Q: A loop phenylalanine, touched by two binder strands at once, marks this site on the MoxR protein. The target sequence is: MAMDTQTDRGVFVTLRDLVALEGLARHIPLRSARPVRTLVAGRRTSTTRGRGLAFEEMRQYQPGDDVRTIDWRATARSGKPFVRVYDEEKDRPVFLVVDQRANMFFGTRRSMKSVSAAETAALFAWRALGEGDRVGGIVLDDDDMDTIRPTRERAGVMRLLQTIVMRNNALAAEPRALAPSRLGNALEAVSRLAHHDHLIVVISDFDGNGPRTHDLLTQLANSNNIVAALVYDPFLLDLPSSGAIVAGAQGRQAELRFGVSSVREGVSRFASDRRSTVLEWRAKLGVFVLPISAAEETAPQLVRLLHRQTIQGARSP

The starting minibinder, 63 residues long, is: MNIKEFYKLAQYKGKGKGGLLQYIDKKGKLKYLAFLQDPKDSDKFNVYEYDPKTKELTYIETI

Predicted starting complex, target first:
């Protein structure tokens, strides 16, 4: 038996690792990353929507409605005519942007960010397939990107996962050049493929983001649902203080000013600024942000984060 | 140490081994840092500055 188990693995991912996540994916509340179309007053979202279920709601009759759809029980109860409104159940494709650039090949605890991104992508892909949705995506690294067109077929998910594994394992060597602009290029490609009604999940540390990335995300969010799955390493946010304590307050201050605090402070500030910037996209760009720690197991974390957002977003309308 | 040697060391299986990190210093300059897990203490990392022109890593500190 290989000693390289799921819990010990952290540098690269195998196809077997990603296939093994299928069972856990059933717990992902995919619907909480999408707006509910319409609900009758007092009823909120159902987190247990089944595949292909049509939503039924009631609303007050308006001129132009088909009078044959009037619900006489609700009318009798309220004294005003109400109609049954069926939510049109449409195929809402899931499109994944999976970042496997060199900046993602970083991790200090459980896994590299590249591994956490691959696992996140697999969980979304398996969940979407299990719900009967089309799923596809773009897998990018510093050299190139691959597009997998959305399908409802298991074979399509397998091609996506194989592509992720290939690009992940290519991180064993340095890239020819670091390419921060490739995230923007991938988003531009998405804008040509996902015109409307997609759930777009961008799984990245968002290195190379800037005005172009922000404009593309804003444009995509106008007609699609965007999840910014920010993969981060928590070690960088809270770098430990020096373990050596110099005697006296004056010596301690001198040590902190000399070099050591400059590097630690700069790295921590860079990581914190990145996290703050992406979190602000909730309000500024209208995207749904999921901070995903590379130090935690991906499936339970994703379930917790999506469930938490559903509870917060269910505040009384 | 050069960047190729770094990538060989960073691939060691087990806990995460660091990696290459972009860093903008307080003067606004883009810098590259390489983190490599300390072989004597898995909770610590040796930090290097990477020069992409020469592909050399220069040790800075352990954190």
């Amino acid at each position: 038996m290989a000693m390289d188990t799921q819990t010990d693995r952290g540098v690269f991912v195998t196809l077997r690792d990603l296939v093994a996540l299928e069972g856990l994916a059933r717990h992902i509340p995919l619907r909480s990353a999408r707006p509910v179309r319409t609900l009758v007053a007092g009823r909120r979202t159902s987190t247990t929507r089944g595949r292909g279920l049509a939503f039924e709601e009631m609303r007050q009759y308006q001129p132009g409605d088909d009078v044959r759809t009037i619900d006489w029980r609700a009318t009798a109860r309220s004294g005003k005519p109400f109609v049954r409104v069926y939510d049109e159940e449409k195929d809402r494709p899931v499109f994944l942007v999976v970042d496997q650039r060199a900046n993602m090949f970083f991790g200090t605890r459980r896994s590299m960010k590249s591994v956490s991104a691959a696992e996140t992508a697999a969980l979304f892909a398996w969940r979407a397939l299990g719900e009967g949705d089309r799923v596809g995506g773009i897998v990018l690294d510093d050299d190139d990107m691959d597009t997998i067109r959305p399908t409802r077929e298991r074979a399509g998910v397998m091609r996506l996962l194989q592509t992720i594994v290939m690009r992940n394992n290519a991180l064993a060597a340095e890239p020819r050049a670091l390419a921060p602009s490739r995230l923007g290029n991938a988003l531009e490609a998405v804008s040509r493929l996902a015109h409307h009604d997609h759930l777009i999940v961008v799984i990245s540390d968002f290195d190379g983001n800037g005005p172009r990335t922000h404009d593309l995300l804003t444009q995509l969010a106008n007609s699609n649902n965007i999840v910014a799955a920010l993969v981060y390493d928590p070690f960088l946010l809270d770098l430990p203080s020096s373990g050596a304590i110099v005697a006296g307050a004056q010596g301690r201050q001198a040590e902190l000013r000399f070099g050591v605090s400059s590097v630690r402070e700069g790295v921590s500030r860079f990581a914190s600024d990145r996290r703050s910037t992406v979190l602000e996209w909730r309000a500024k760009l209208g995207v749904f942000v999921l901070p995903i720690s590379a130090a935690e197991e991906t499936a339970p974390q994703l379930v917790r984060l999506l469930h938490r957002q559903t509870i917060q977003g269910a505040r009384s309308p | 140490m050069n960047i190729k040697e770094f990538y060989k060391l960073a691939q060691y299986k087990g806990k995460g081994k660091g990696g290459l990190l972009q860093y903008i210093d307080k003067k606004g300059k883009l810098k590259y840092l390489a983190f490599l897990q300390d072989p004597k203490d898995s909770d610590k990392f040796n930090v290097y500055e990477y020069d992409p022109k020469t592909k050399e890593l220069t040790y800075i500190e352990t954190i």

What evidence is there for how swaps in this binder behave?

A: All structures and binding effects here are computed predictions, not laboratory measurements. Each variant is compared with the parent sequence, the best design up to that point.

Q: Do p.Gly14Lys and p.Glu61Arg disrupt association with the target?

A: Yes, predicted association is badly disrupted. Loop residue Lys14 gains a backbone hydrogen bond to target Gly10, but Arg61, on strand 4, leaves target Val263 for Phe258. The binder shifts, and its helix loses contacts with target Glu174.

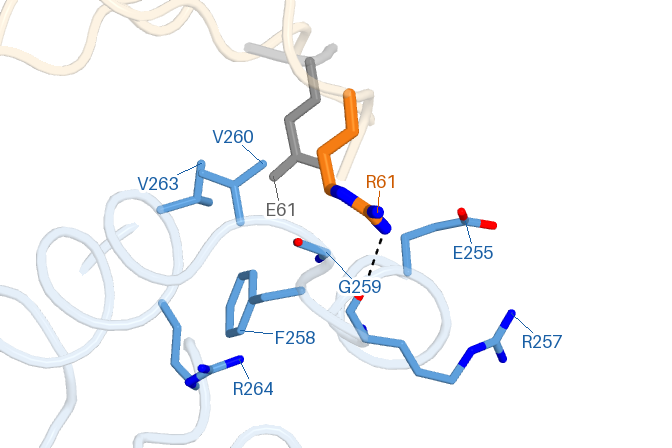
The swap p.Glu61Arg near target Phe258 and Val263, with the old side chain gray, the new one orange and target residues blue. Only one of the repeated predictions is pictured each time, with dashes for its possible hydrogen bonds; the description keeps to bonds found in a majority of the models.

Q: What is the impact of p.Asp43Trp, p.Phe45Val and p.Glu61Asp on binding strength?

A: Predicted strength decreases sharply. Trp43 only grazes the target, while the smaller Val45 on strand 3 loses target Thr108. Asp61 bonds to the backbone of target Val260, but the binder shifts and its Gln11 loses a hydrogen bond to target Ala172.

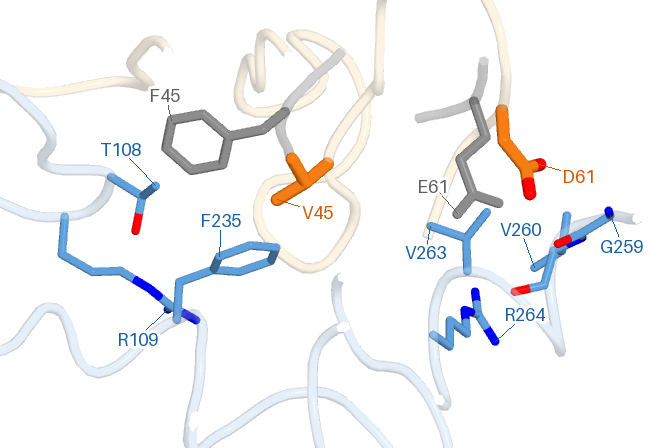
The swaps p.Glu61Asp and p.Phe45Val, with target Thr108, Phe235, Val260 and Val263.

Q: Is binding gained or reduced with p.Tyr7Phe and p.Ile63Met?

A: Reduced, in the model. Helix residue Phe7 trades target Ala173 for Pro175, and terminal Met63 trades target Phe235 for Val263. Either swap could be responsible.

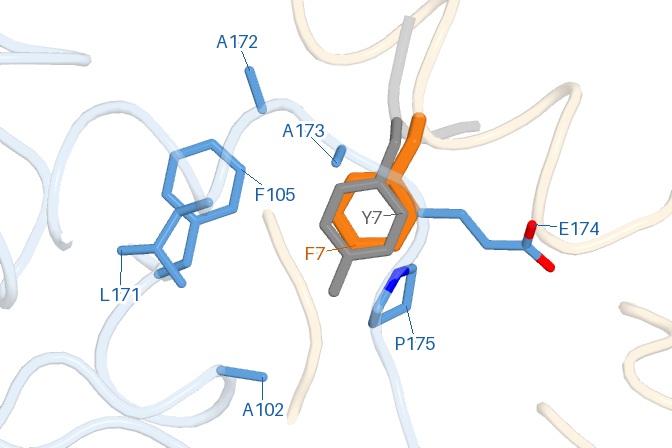
The swap p.Tyr7Phe beside target Phe105, Ala173 and Pro175.

Q: If we introduce p.Gly16Pro, should we expect improvement?

A: Yes, improvement is expected, and this becomes the parent sequence. The glycine has no lasting contact, whereas proline nestles against target Gly10, Val11, Gly107, Arg110, Ser111 and Met112. Its ring probably fills vacant space while stiffening the binder's loop.

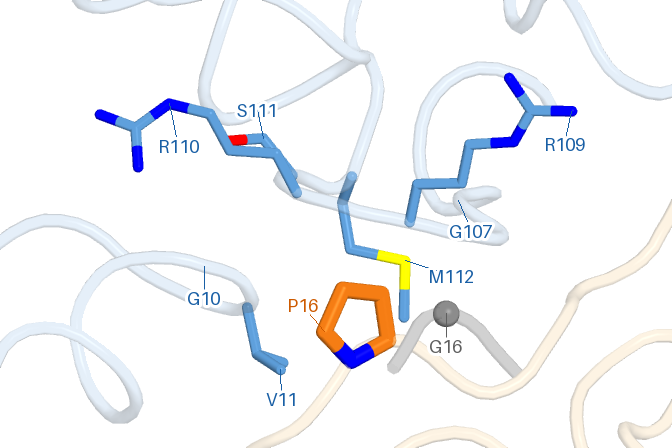
The swap p.Gly16Pro among target Val11, Gly107 and Met112.

Q: How does a variant with p.Ile3Met, p.Gly14Leu and p.Tyr23Phe fare against that parent sequence?

A: It is predicted to fare worse. Met3 keeps target Glu174, Leu14 reaches target Phe12, and Phe23 lies against target Phe258 and Phe270. Binder Lys4 loses target Glu174, but the contacts offer no clear explanation.

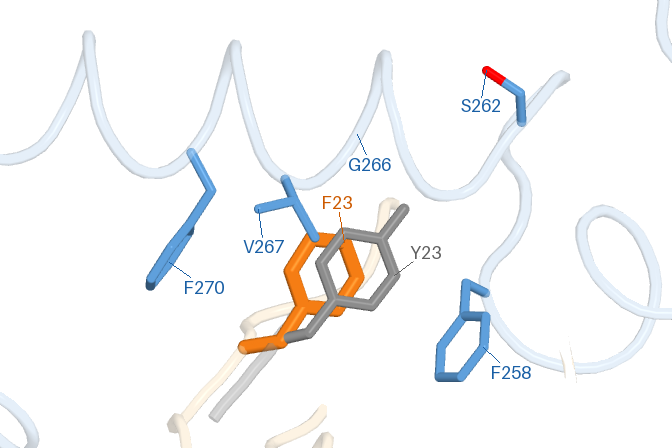
The swap p.Tyr23Phe with target Phe258, Gly266 and Phe270.

Q: Would p.Glu5Asn hurt how the binder sticks?

A: No, no real effect is predicted. Neither side chain at this helix position steadily touches the target, and the swap is not kept.

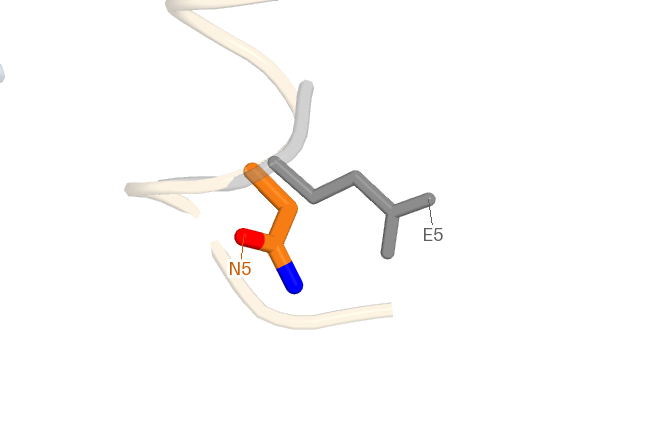
The swap p.Glu5Asn, with no target residue near enough to draw.

Q: Do p.Leu21Gln and p.Gln22Met disrupt association?

A: No, modelled association is promoted, and both strand 1 swaps carry forward. Gln21 keeps leucine's contacts with target Phe106 and Leu236, adding hydrogen bonds to target Lys113 and the Asn103 backbone. Met22 gives up a hydrogen bond to target Asp207 but reaches Pro180. The glutamine amide plausibly satisfies polar groups beside a greasy patch, though either swap may contribute.

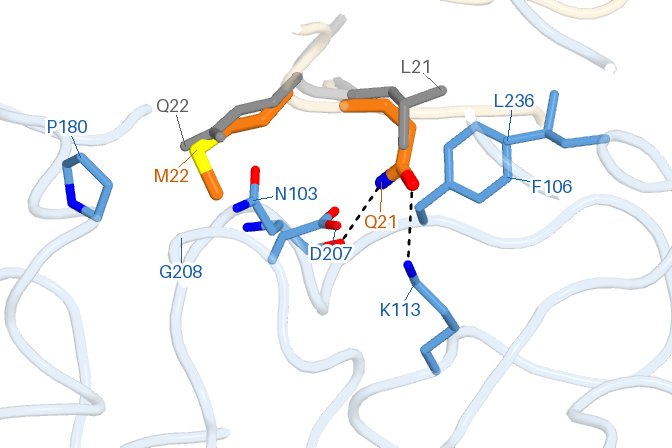
The swaps p.Leu21Gln and p.Gln22Met, with target Asn103, Lys113, Pro180 and Asp207.

Q: What do p.Ile3Asp and p.Gln21Ile do to binding strength?

A: Computed strength decreases greatly. Asp3 loses contact with target Glu174, whose like charge may repel it. Ile21 retains hydrophobic packing, but its side chain cannot make glutamine's hydrogen bonds.

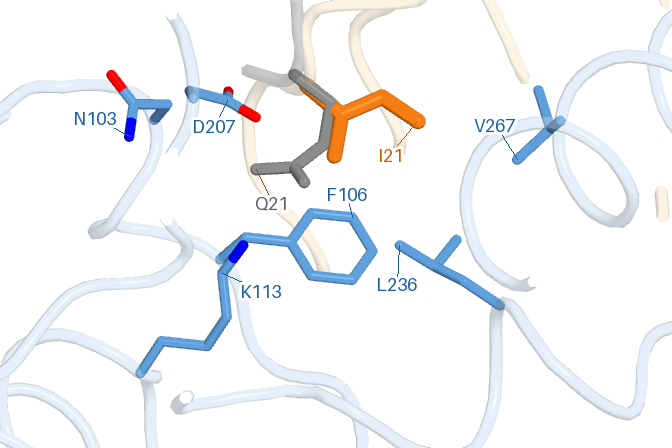
The swap p.Gln21Ile near target Asn103, Phe106 and Lys113.

Q: Is binding gained or reduced with p.Gln11Met, p.Tyr23Arg and p.Ile60Leu?

A: Greatly reduced, by prediction. Met11, on the helix, forfeits the hydrogen bond to the backbone of target Ala172. Arg23 replaces ring packing against target Gly266 with a hydrogen bond, while Leu60 still meets target Val263. The first two swaps seem the likelier causes.

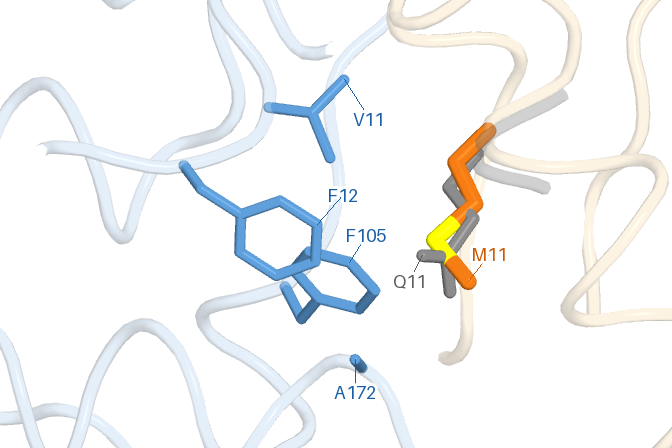
The swap p.Gln11Met with target Phe12, Phe105 and Ala172.

Q: If we introduce p.Ile3Phe, p.Ile60Ser and p.Glu61Leu, should the binder improve?

A: Yes, improvement is expected, and all three join the parent sequence. Phe3 stays against target Glu174, and Ser60 largely withdraws from target Val263. Leu61 loses a hydrogen bond to target Ser261 but covers Val260 and Val263, which may suit leucine better than a charged residue. Binder Tyr7 also gains a hydrogen bond to the backbone of target Leu171. No single swap can take the credit.

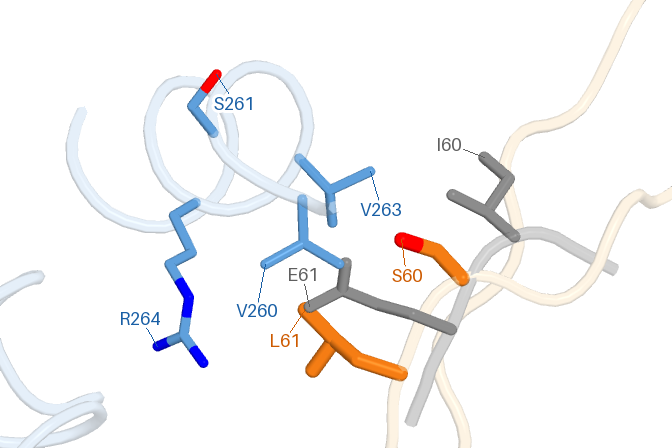
The swaps p.Glu61Leu and p.Ile60Ser beside target Val260 and Val263.

Q: Briefly, how does the p.Gly19Arg variant fare?

A: It fares far worse in the prediction. Gly19, on strand 1, just brushes target Phe105 and Phe106, so arginine may lack room. That remains an inference, because the model cannot place this variant reliably.

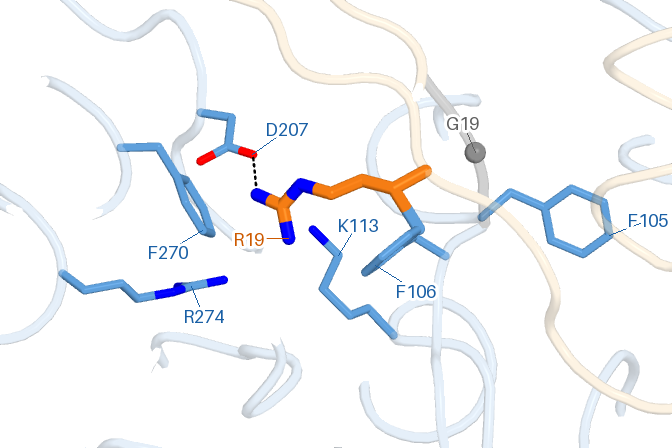
The swap p.Gly19Arg with target Phe105, Phe106 and Lys113.

Q: Would p.Gly14Ala and p.Phe35Ile hurt how it sticks?

A: Yes, they are predicted to hurt badly. Phe35, on strand 2, normally rests against target Phe106, Phe235, Leu236 and Phe270, a cluster isoleucine may fill poorly. Alanine could also strain the binder's loop. The variant's placement is too uncertain to tell.

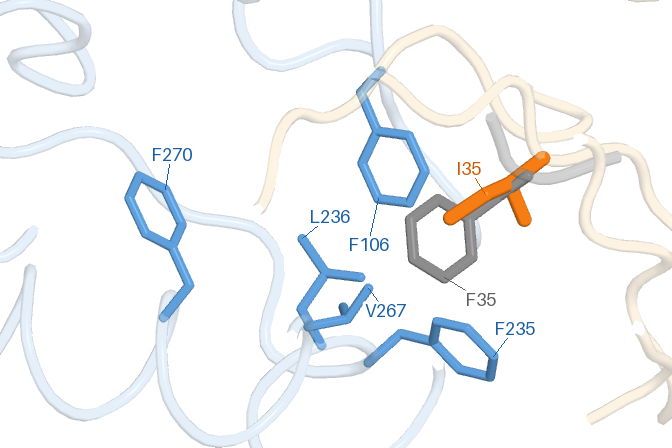
The swap p.Phe35Ile among target Phe106, Phe235, Leu236 and Phe270.

Q: Do p.Gln11Met, p.Lys15Val and p.Tyr32Trp disrupt association?

A: Yes, predicted association is disrupted. Val15 remains peripheral, and Trp32 meets target Leu178 as tyrosine does. Met11 again loses the bond to target Ala172, suggesting that its extra packing is a poor substitute.

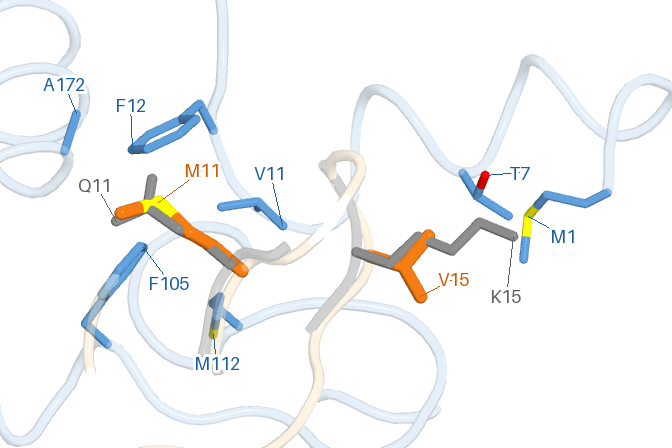
The swaps p.Gln11Met and p.Lys15Val, with target Thr7, Val11 and Ala172.

Q: How do p.Gln21Leu and p.Met22Tyr affect binding strength?

A: Modelled strength decreases steeply. Leu21 keeps the packing but drops the hydrogen bonds to target Asn103 and Lys113. Tyr22 loses both its backbone bond to target Asn103 and its contact with Gly208.

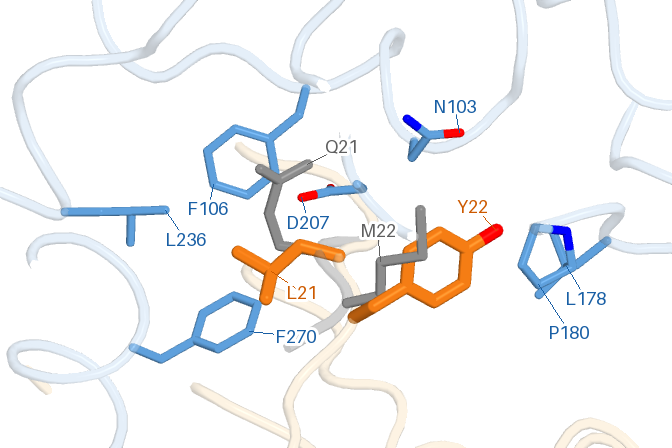
The swaps p.Gln21Leu and p.Met22Tyr near target Asn103, Phe106 and Pro180.

Q: Is binding gained or reduced with p.Lys4Leu?

A: Reduced, according to the model. Helix residue Lys4 lies against target Glu174, which leucine hardly reaches. Losing a positive charge beside that acid probably matters too.

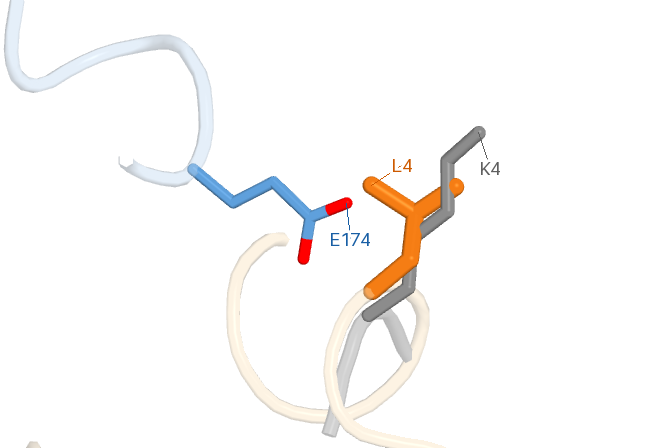
The swap p.Lys4Leu beside target Glu174.

Q: Which design comes out best overall?

A: The one carrying p.Ile3Phe, p.Gly16Pro, p.Leu21Gln, p.Gln22Met, p.Ile60Ser and p.Glu61Leu. It is predicted to be far better than the start, with a confidently modelled interface. Its sequence is: MNFKEFYKLAQYKGKPKGGLQMYIDKKGKLKYLAFLQDPKDSDKFNVYEYDPKTKELTYSLTI

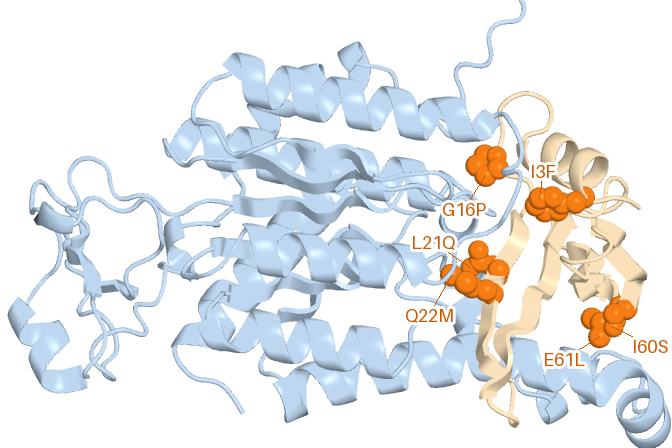
The final complex, with the target pale blue, the binder pale orange and side chains that differ from the start as orange spheres.

Q: So what does this target want from a binder?

A: The predictions favor hydrophobic packing with well-placed hydrogen bonds. On the binder's sheet, that means aromatic Phe35 and Phe45 against the target's phenylalanines, Met22 against its Pro180, and aliphatic Leu61 and Ile63 along strand 4. Binder Gln21, Gln11 and Tyr7 supply hydrogen bonds to the target backbone. Single swaps give the clearest evidence, favoring rigid proline at binder position 16, tiny glycine at 19 and positive lysine at 4.

The predictions argue against making those glutamines hydrophobic, shrinking those phenylalanines in the binder, replacing its Gly14 or putting an acid beside target Glu174, although each of these warnings rests on variants with several swaps.